A small protein binder for a bacterial dehydratase

The binder covered a surface where a helix, a strand and nearby loops met, mixing aromatic and aliphatic side chains with charged ones. This surface belonged to 4a-hydroxytetrahydrobiopterin dehydratase from Gammaproteobacteria, possibly shown here as a single domain. Every structure and binding outcome below was computed rather than measured.

Target: MQLPTIHESWRLERNATGLARQFSFESYSQTRRFLDALADLSEREGYYPNLNFNRTQVNVGIEADAKTLGSKEYGFAAQTDTLISDRLVDEGE

Starting binder: SKKRVRLRWNADDNPDSEYLILVYLYKDGKPVKMMTKDAVGGEATVEYEDENDEYEPVFIVSPIN

This is the structural model for those sequences.
């Protein structure tokens, strides 16, 4: 496969022009750290996903600028996947 | 120059309710910056720098309690 590997929880949406995944957390502290990390990733990559969230969940939506999803979109999804494996668990208060 | 936007929303008459505000700044129809702010109650003021008067802000307000 020429596209980056993404987590199995990503779903295709809107005529396969978008990817979406819900991330779930145990606390707001974890959710907030994820959102902050995602903001940093977005700035580094120059791409900002669609977000919907509450205290313990973040829904991330990636839409293709072109007509189809490509390595740029799959790459962003793959990088997003790594954010939860980088010890985003709160460090305590 | 600094821009200041006052937001109001329905907090169900609970002054202790907590919200997270996600702020996207758009330039030429594309998001170019994302910021977060915590809020309590049903209003908040969001500030951002806009030296060239070029940004259009979009706000997403979500309960967190």
């Amino acid at each position: 496969m020429q596209l980056p590997t993404i987590h199995e929880s990503w779903r295709l949406e809107r005529n396969a022009t978008g990817l979406a995944r819900q991330f779930s957390f145990e606390s707001y502290s974890q959710t907030r750290r994820f959102l902050d990390a995602l903001a940093d990733l977005s700035e580094r990559e120059g791409y900002y996903p669609n977000l919907n969230f509450n205290r313990t969940q973040v829904n991330v939506g990636i839409e293709a600028d072109a007509k189809t999803l490509g390595s740029k979109e799959y790459g962003f999804a793959a990088q997003t996947d790594t954010l939860i494996s980088d010890r985003l668990v709160d460090e305590g208060e | 120059s600094k821009k200041r936007v006052r937001l109001r929303w329905n907090a169900d008459d609970n002054p202790d309710s907590e919200y997270l505000i996600l702020v996207y700044l758009y330039k030429d129809g594309k998001p170019v910056k994302m910021m977060t702010k915590d809020a309590v109650g049903g209003e908040a003021t969001v500030e951002y720098e806009d030296e060239n008067d070029e940004y259009e802000p979009v706000f997403i307000v979500s309960p967190i309690n």

In the 65-residue starting binder, the second strand laid Leu20 and Leu22 against target Phe53. The third strand ran past target Tyr48 and along the helix, where binder Thr36 and Asp38 met target Arg32. Each candidate was built from the current lead, the best design so far, and compared with it.

I64L was predicted to bind more strongly than the starting design. In the binder's terminal loop, both side chains rested against target Tyr28 and Arg55, but Leu64 added a backbone hydrogen bond to Arg55. Leucine branches farther from the backbone than isoleucine, which may have allowed a closer approach. Although binder Tyr24 lost its hydrogen bond to the target Pro49 backbone, this candidate became the current lead.

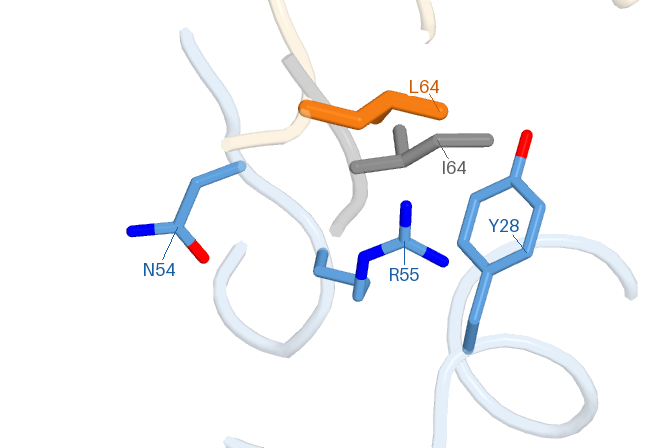
I64L beside target Tyr28, Asn54 and Arg55, with the old side chain gray, the new one orange and target residues blue. The close-ups each come from a single predicted structure, whose polar contacts are dashed; the text goes by what most predictions agree on, which may be fewer bonds.

With T36H, predicted affinity fell sharply. Binder Thr36, on the third strand, had hydrogen-bonded to target Arg32 and Asp36, whereas the histidine candidate could not be placed reliably. A bulky ring probably fitted poorly where a small hydroxyl group had reached the helix.

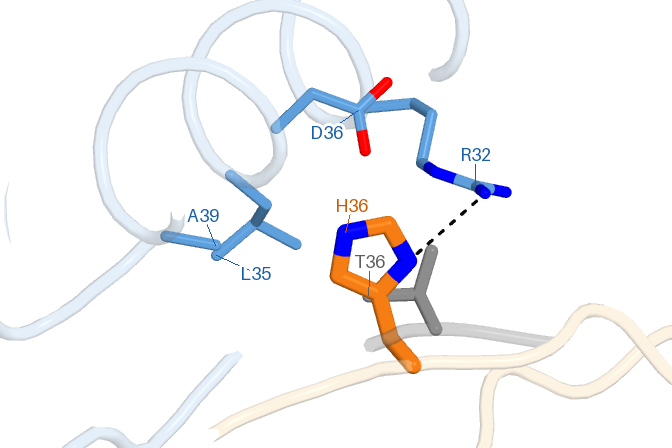
T36H with target Arg32, Leu35, Asp36 and Ala39.

D38W was probably a much worse binder, according to the model. Binder Asp38, farther along that strand, had made a salt bridge with target Arg32 and a hydrogen bond to Tyr28. Tryptophan offered bulk without negative charge, which may explain why no dependable complex emerged.

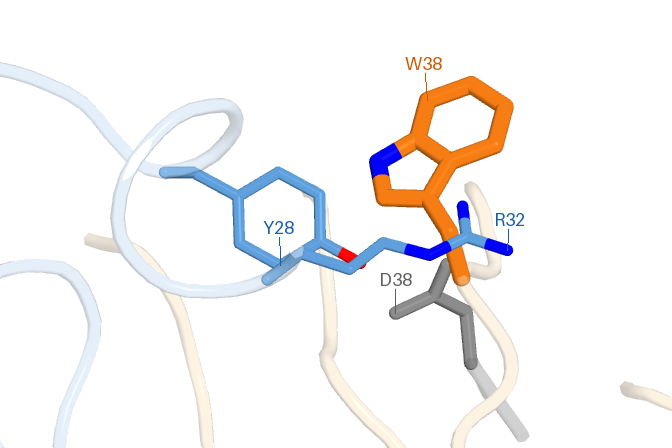
D38W with target Tyr28 and Arg32.

The L64D candidate, set against the current lead, was a far weaker binder in the prediction. Its position on the target became uncertain. Binder Leu64 had lain against target Tyr28 and Arg55, and aspartate's possible attraction to the arginine apparently could not replace that hydrophobic fit.

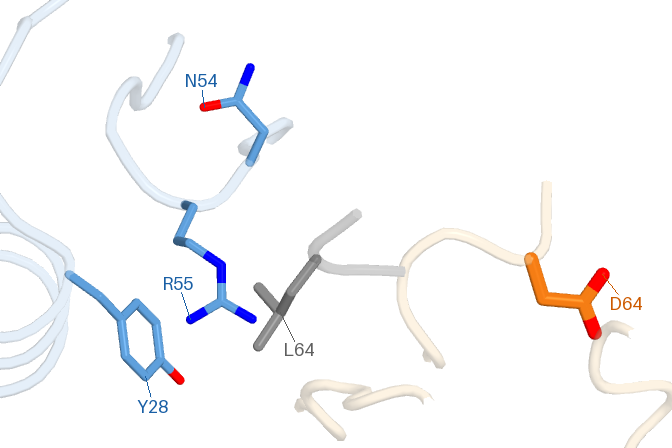
L64D laid onto the earlier design's pose, with target Tyr28, Asn54 and Arg55.

E18K was expected to leave the binder holding on much less tightly. Binder Glu18, on the second strand, had formed a salt bridge with target Arg55. Lysine presumably turned attraction into repulsion, and the model found no convincing arrangement.

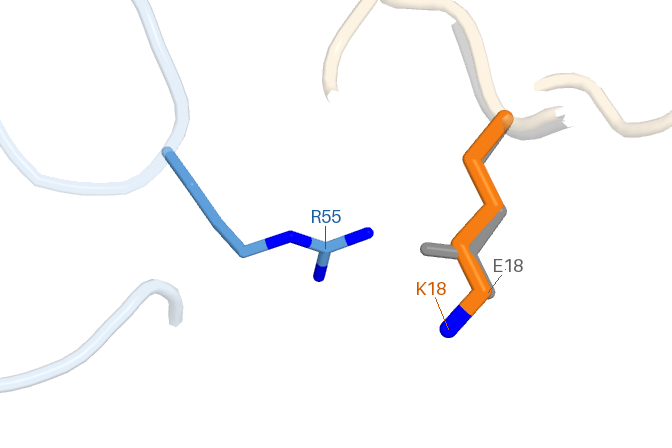
E18K laid onto the earlier design's pose, with target Arg55.

K33V gave much weaker predicted binding. On the third strand, binder Lys33 had paired with target Glu43 and hydrogen-bonded through its backbone to Tyr48. Short, uncharged valine could not form that salt bridge, a plausible reason the complex became uncertain.

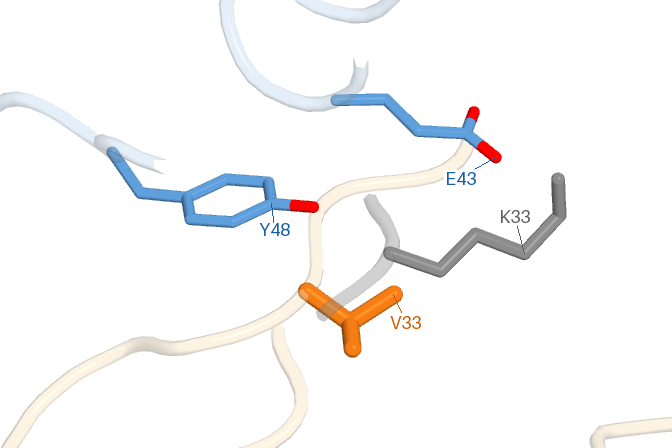
K33V with target Glu43 and Tyr48.

L20F greatly lowered the computed affinity. Binder Leu20 had nestled against target Arg32 and Phe53, but with phenylalanine no reliable placement was found. The space between helix and strand may have been too tight for a ring.

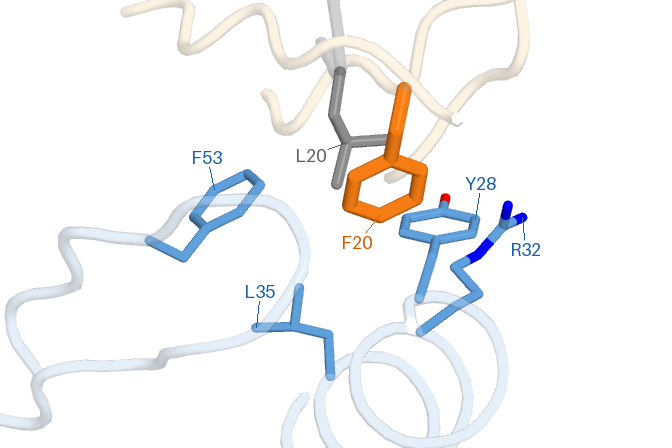
L20F with target Tyr28, Arg32, Leu35 and Phe53.

L20S was likely a worse binder by the model's estimate. Binder Ser20 still touched target Phe53 but no longer reached Arg32. Binder Tyr24 and Thr36 gained hydrogen bonds involving backbone atoms, while the Lys33 bond to target Tyr48 and the Thr36 bond to target Asp36 disappeared. Serine seemed to underfill a space that phenylalanine overfilled.

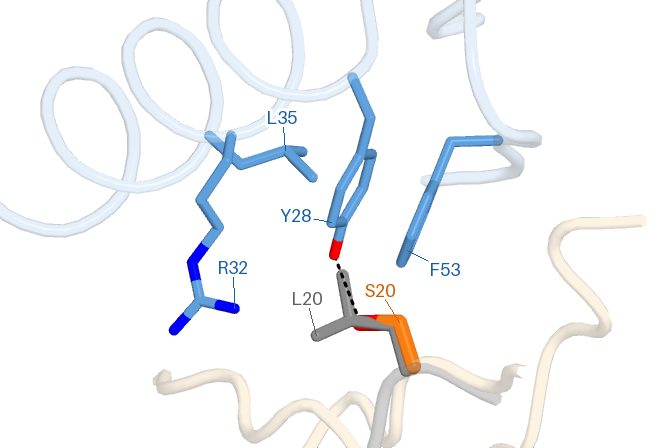
L20S with target Tyr28, Arg32, Leu35 and Phe53.

The L22F+Y24F+M34I candidate was modelled as a far weaker binder. Across the second and third strands, binder Leu22 had touched target Leu51 and Phe53, Tyr24 had touched Tyr48, and Met34 had touched Ala39, Tyr48 and Leu51. The new side chains remained hydrophobic, yet gave no trustworthy complex. Shape probably mattered, though no single swap could be blamed.

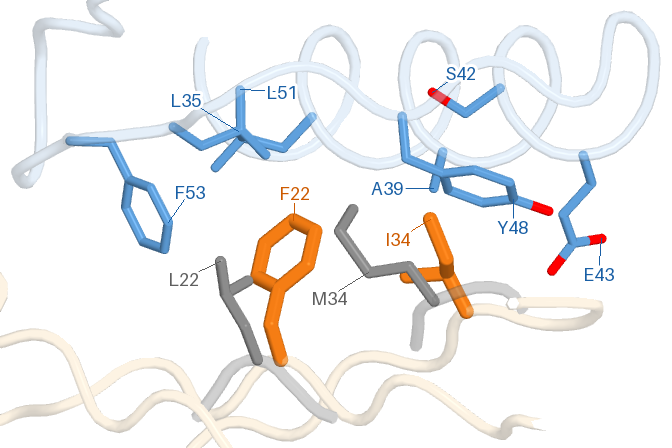
M34I and L22F with target Leu35, Ala39, Ser42, Glu43, Tyr48, Leu51 and Phe53.

I60K was predicted to tighten binding. Binder Ile60, on the fifth strand, had made no lasting contact, whereas lysine hydrogen-bonded to target Asn52 and the backbone of Leu51. Its long, amine-tipped side chain apparently reached polar groups that isoleucine could not use. This candidate became the current lead.

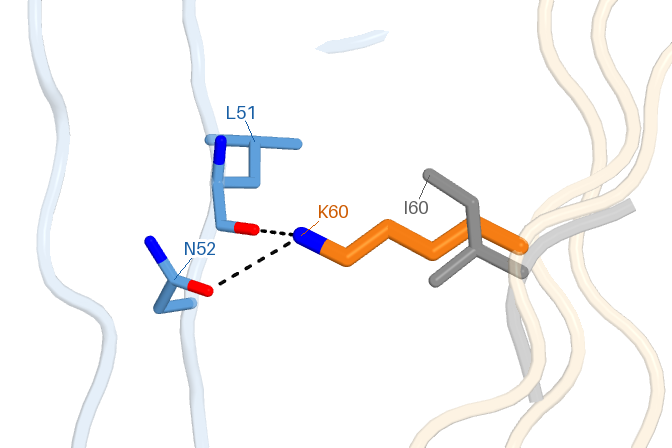
I60K with target Leu51 and Asn52.

L64V made predicted binding much weaker. Valine still touched target Tyr28 and Arg55 but lost contact with Asn54 and the backbone bond to Arg55. Binder Glu18 also lost its salt bridge and Lys33 its backbone bond, although Tyr24 regained its bond to target Pro49. A shorter side chain, branched near the backbone, may have shifted how the binder sat.

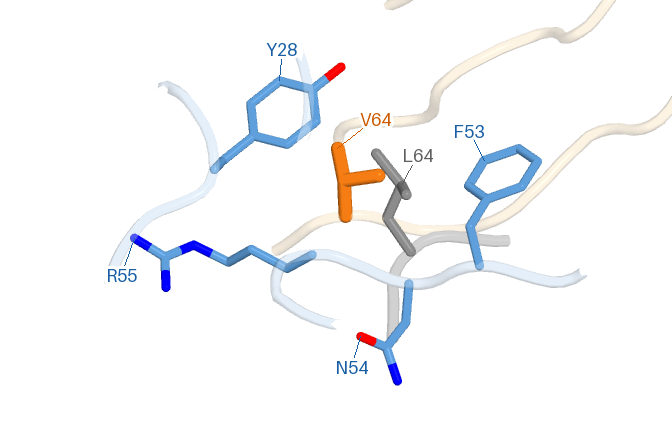
L64V with target Tyr28, Phe53, Asn54 and Arg55.

Under T36I+K60I+L64I, modelled affinity dropped steeply. Binder Ile36 traded a hydrogen bond for nonpolar contact with target Arg32 and Leu35, Ile60 gave up the lysine's bonds, and Ile64 touched only target Tyr28. The Glu18 salt bridge vanished as the Tyr24 bond returned. Two earlier gains were undone together, so the effect of T36I remained unknown.

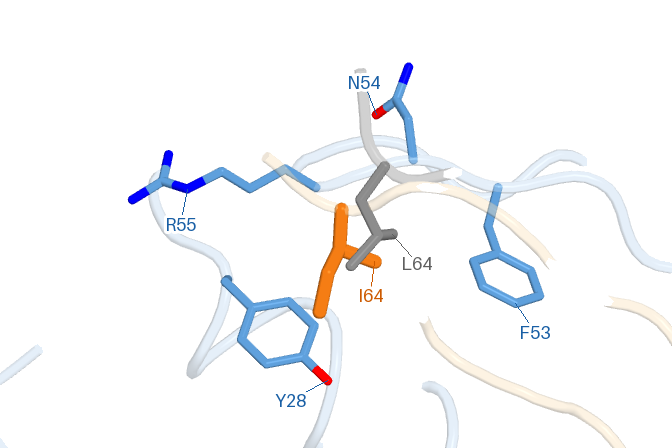
L64I with target Tyr28, Phe53, Asn54 and Arg55.

D13G+L64V+N65S, all in binder loops, was probably a worse binder as computed. Position 13 stayed clear of the target, Ser65 grazed target Arg55, and Val64 again lacked the backbone bond. The Glu18 salt bridge and the Tyr24 contact with target Tyr48 were lost, while binder Tyr24, Lys60 and Ser62 gained hydrogen bonds. These may have softened the decline, which was smaller than with L64V alone.

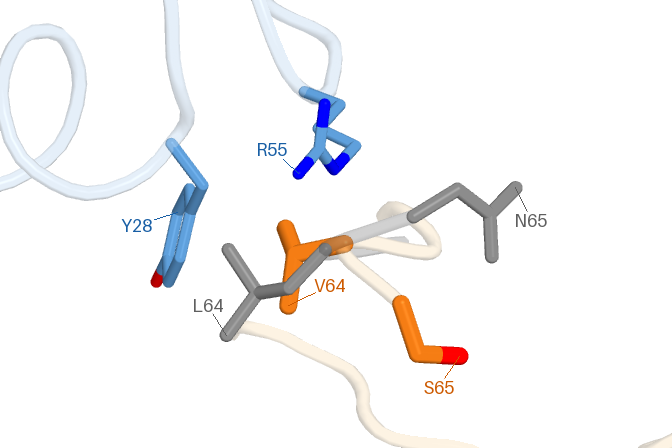
L64V and N65S with target Tyr28 and Arg55, the old binder laid onto the new pose.

The D12N+D13G+V23T candidate was a stronger binder in the prediction and became the current lead. Binder positions 12 and 13 lay in a loop and position 23 on the second strand. None held a lasting target contact before or after, so the contacts did not explain the gain, and no swap could be credited alone.

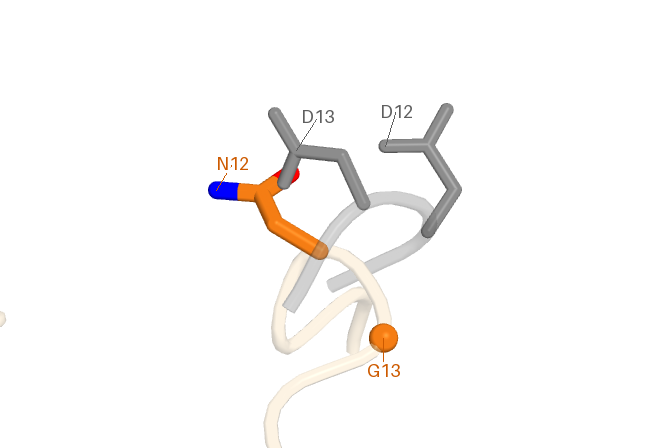
D12N and D13G, with no target residue close enough to be drawn.

Y24F+K33F+N52K was expected to loosen binding greatly. Binder Tyr24 had leaned on target Tyr48 and Lys33 had paired with target Glu43, while the binder's own Asn52 sat in a loop without lasting contact. No credible complex formed. Losing the lysine's charge would fit the K33V result, but the other swaps may have contributed.

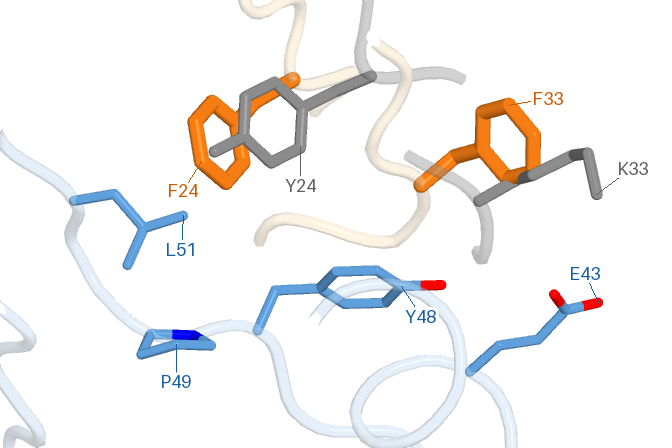
Y24F and K33F with target Glu43, Tyr48, Pro49 and Leu51.

N65S gave about the same predicted binding as the current lead, which was kept. The binder's terminal Asn65 had only brushed target Arg55, and serine made no regular contact, so little seemed to depend on it.

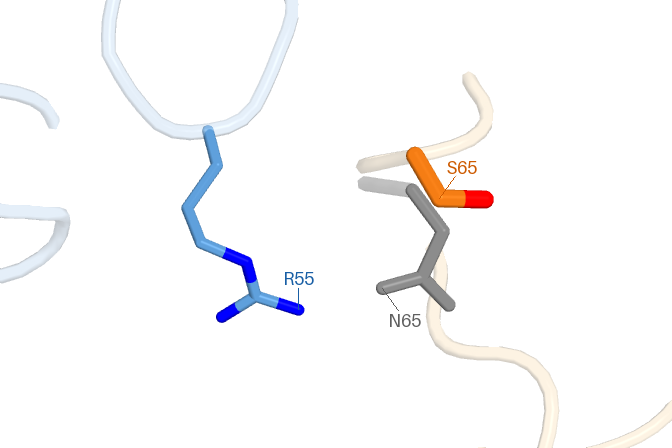
N65S with target Arg55.

K60R+P63E+L64N lowered the computed affinity by a wide margin, and the binder could not be placed with confidence. The swaps replaced binder Lys60, bonded to target Leu51 and Asn52; Pro63, which skimmed target Phe53 and Asn54; and Leu64. A polar residue at 64 echoed L64D, but its share could not be separated.

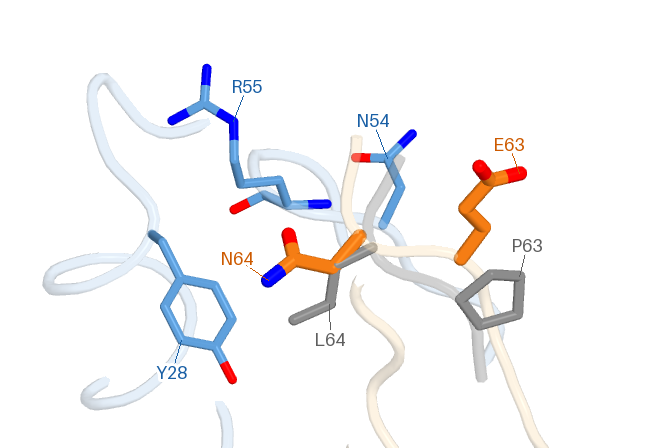
L64N and P63E with target Tyr28, Asn54 and Arg55.

L64V, now made in the newer lead, was predicted to be a much worse binder. Valine kept touching target Tyr28 and Arg55 but lost the backbone bond. The binder's Glu18 salt bridge, Lys33 backbone bond and Asp38 packing against target Tyr28 also went. New hydrogen bonds from binder Tyr24 and Ser62 evidently did not compensate.

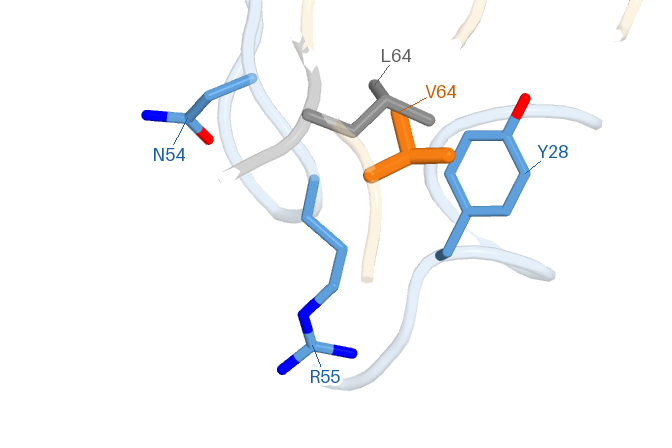
L64V with target Tyr28, Asn54 and Arg55.

The best design overall therefore carried D12N+D13G+V23T+I60K+I64L. It was predicted to bind far better than the start, with a confidently modelled interface.

Final binder: SKKRVRLRWNANGNPDSEYLILTYLYKDGKPVKMMTKDAVGGEATVEYEDENDEYEPVFKVSPLN

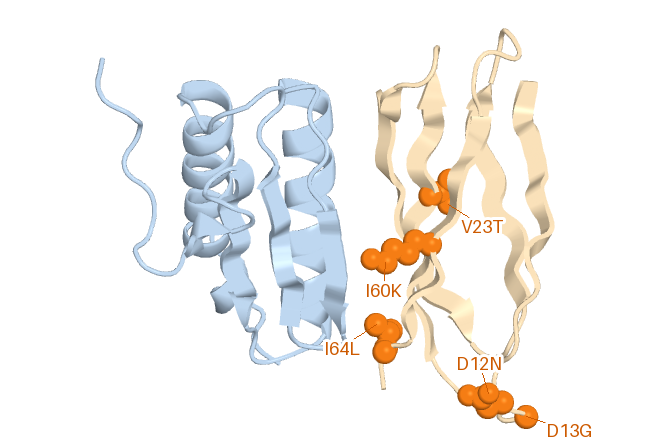
The whole final complex, with the target pale blue, the binder pale orange and side chains that differ from the start as orange spheres.

The predictions favored a closely fitted hydrophobic center. Binder Leu20 suited the space by target Arg32 and Phe53 better than a larger or smaller residue. Leu64, against target Tyr28 and Arg55, was preferred over isoleucine, valine and aspartate. Binder Leu22, Tyr24 and Met34 covered target Phe53, Tyr48 and Leu51, though they were never changed singly.

Around that center, the predictions favored matched polar groups: acidic binder residues at 18 and 38 for target Arg55 and Arg32, lysine at 33 for target Glu43, a small hydroxyl-bearing residue at 36 for target Arg32 and Asp36, and lysine at 60 for target Asn52 and the Leu51 backbone. They argued against rings at binder positions 20, 36 and 38, against removing or reversing the paired charges, and against side chains at 64 that are polar or branch next to the backbone.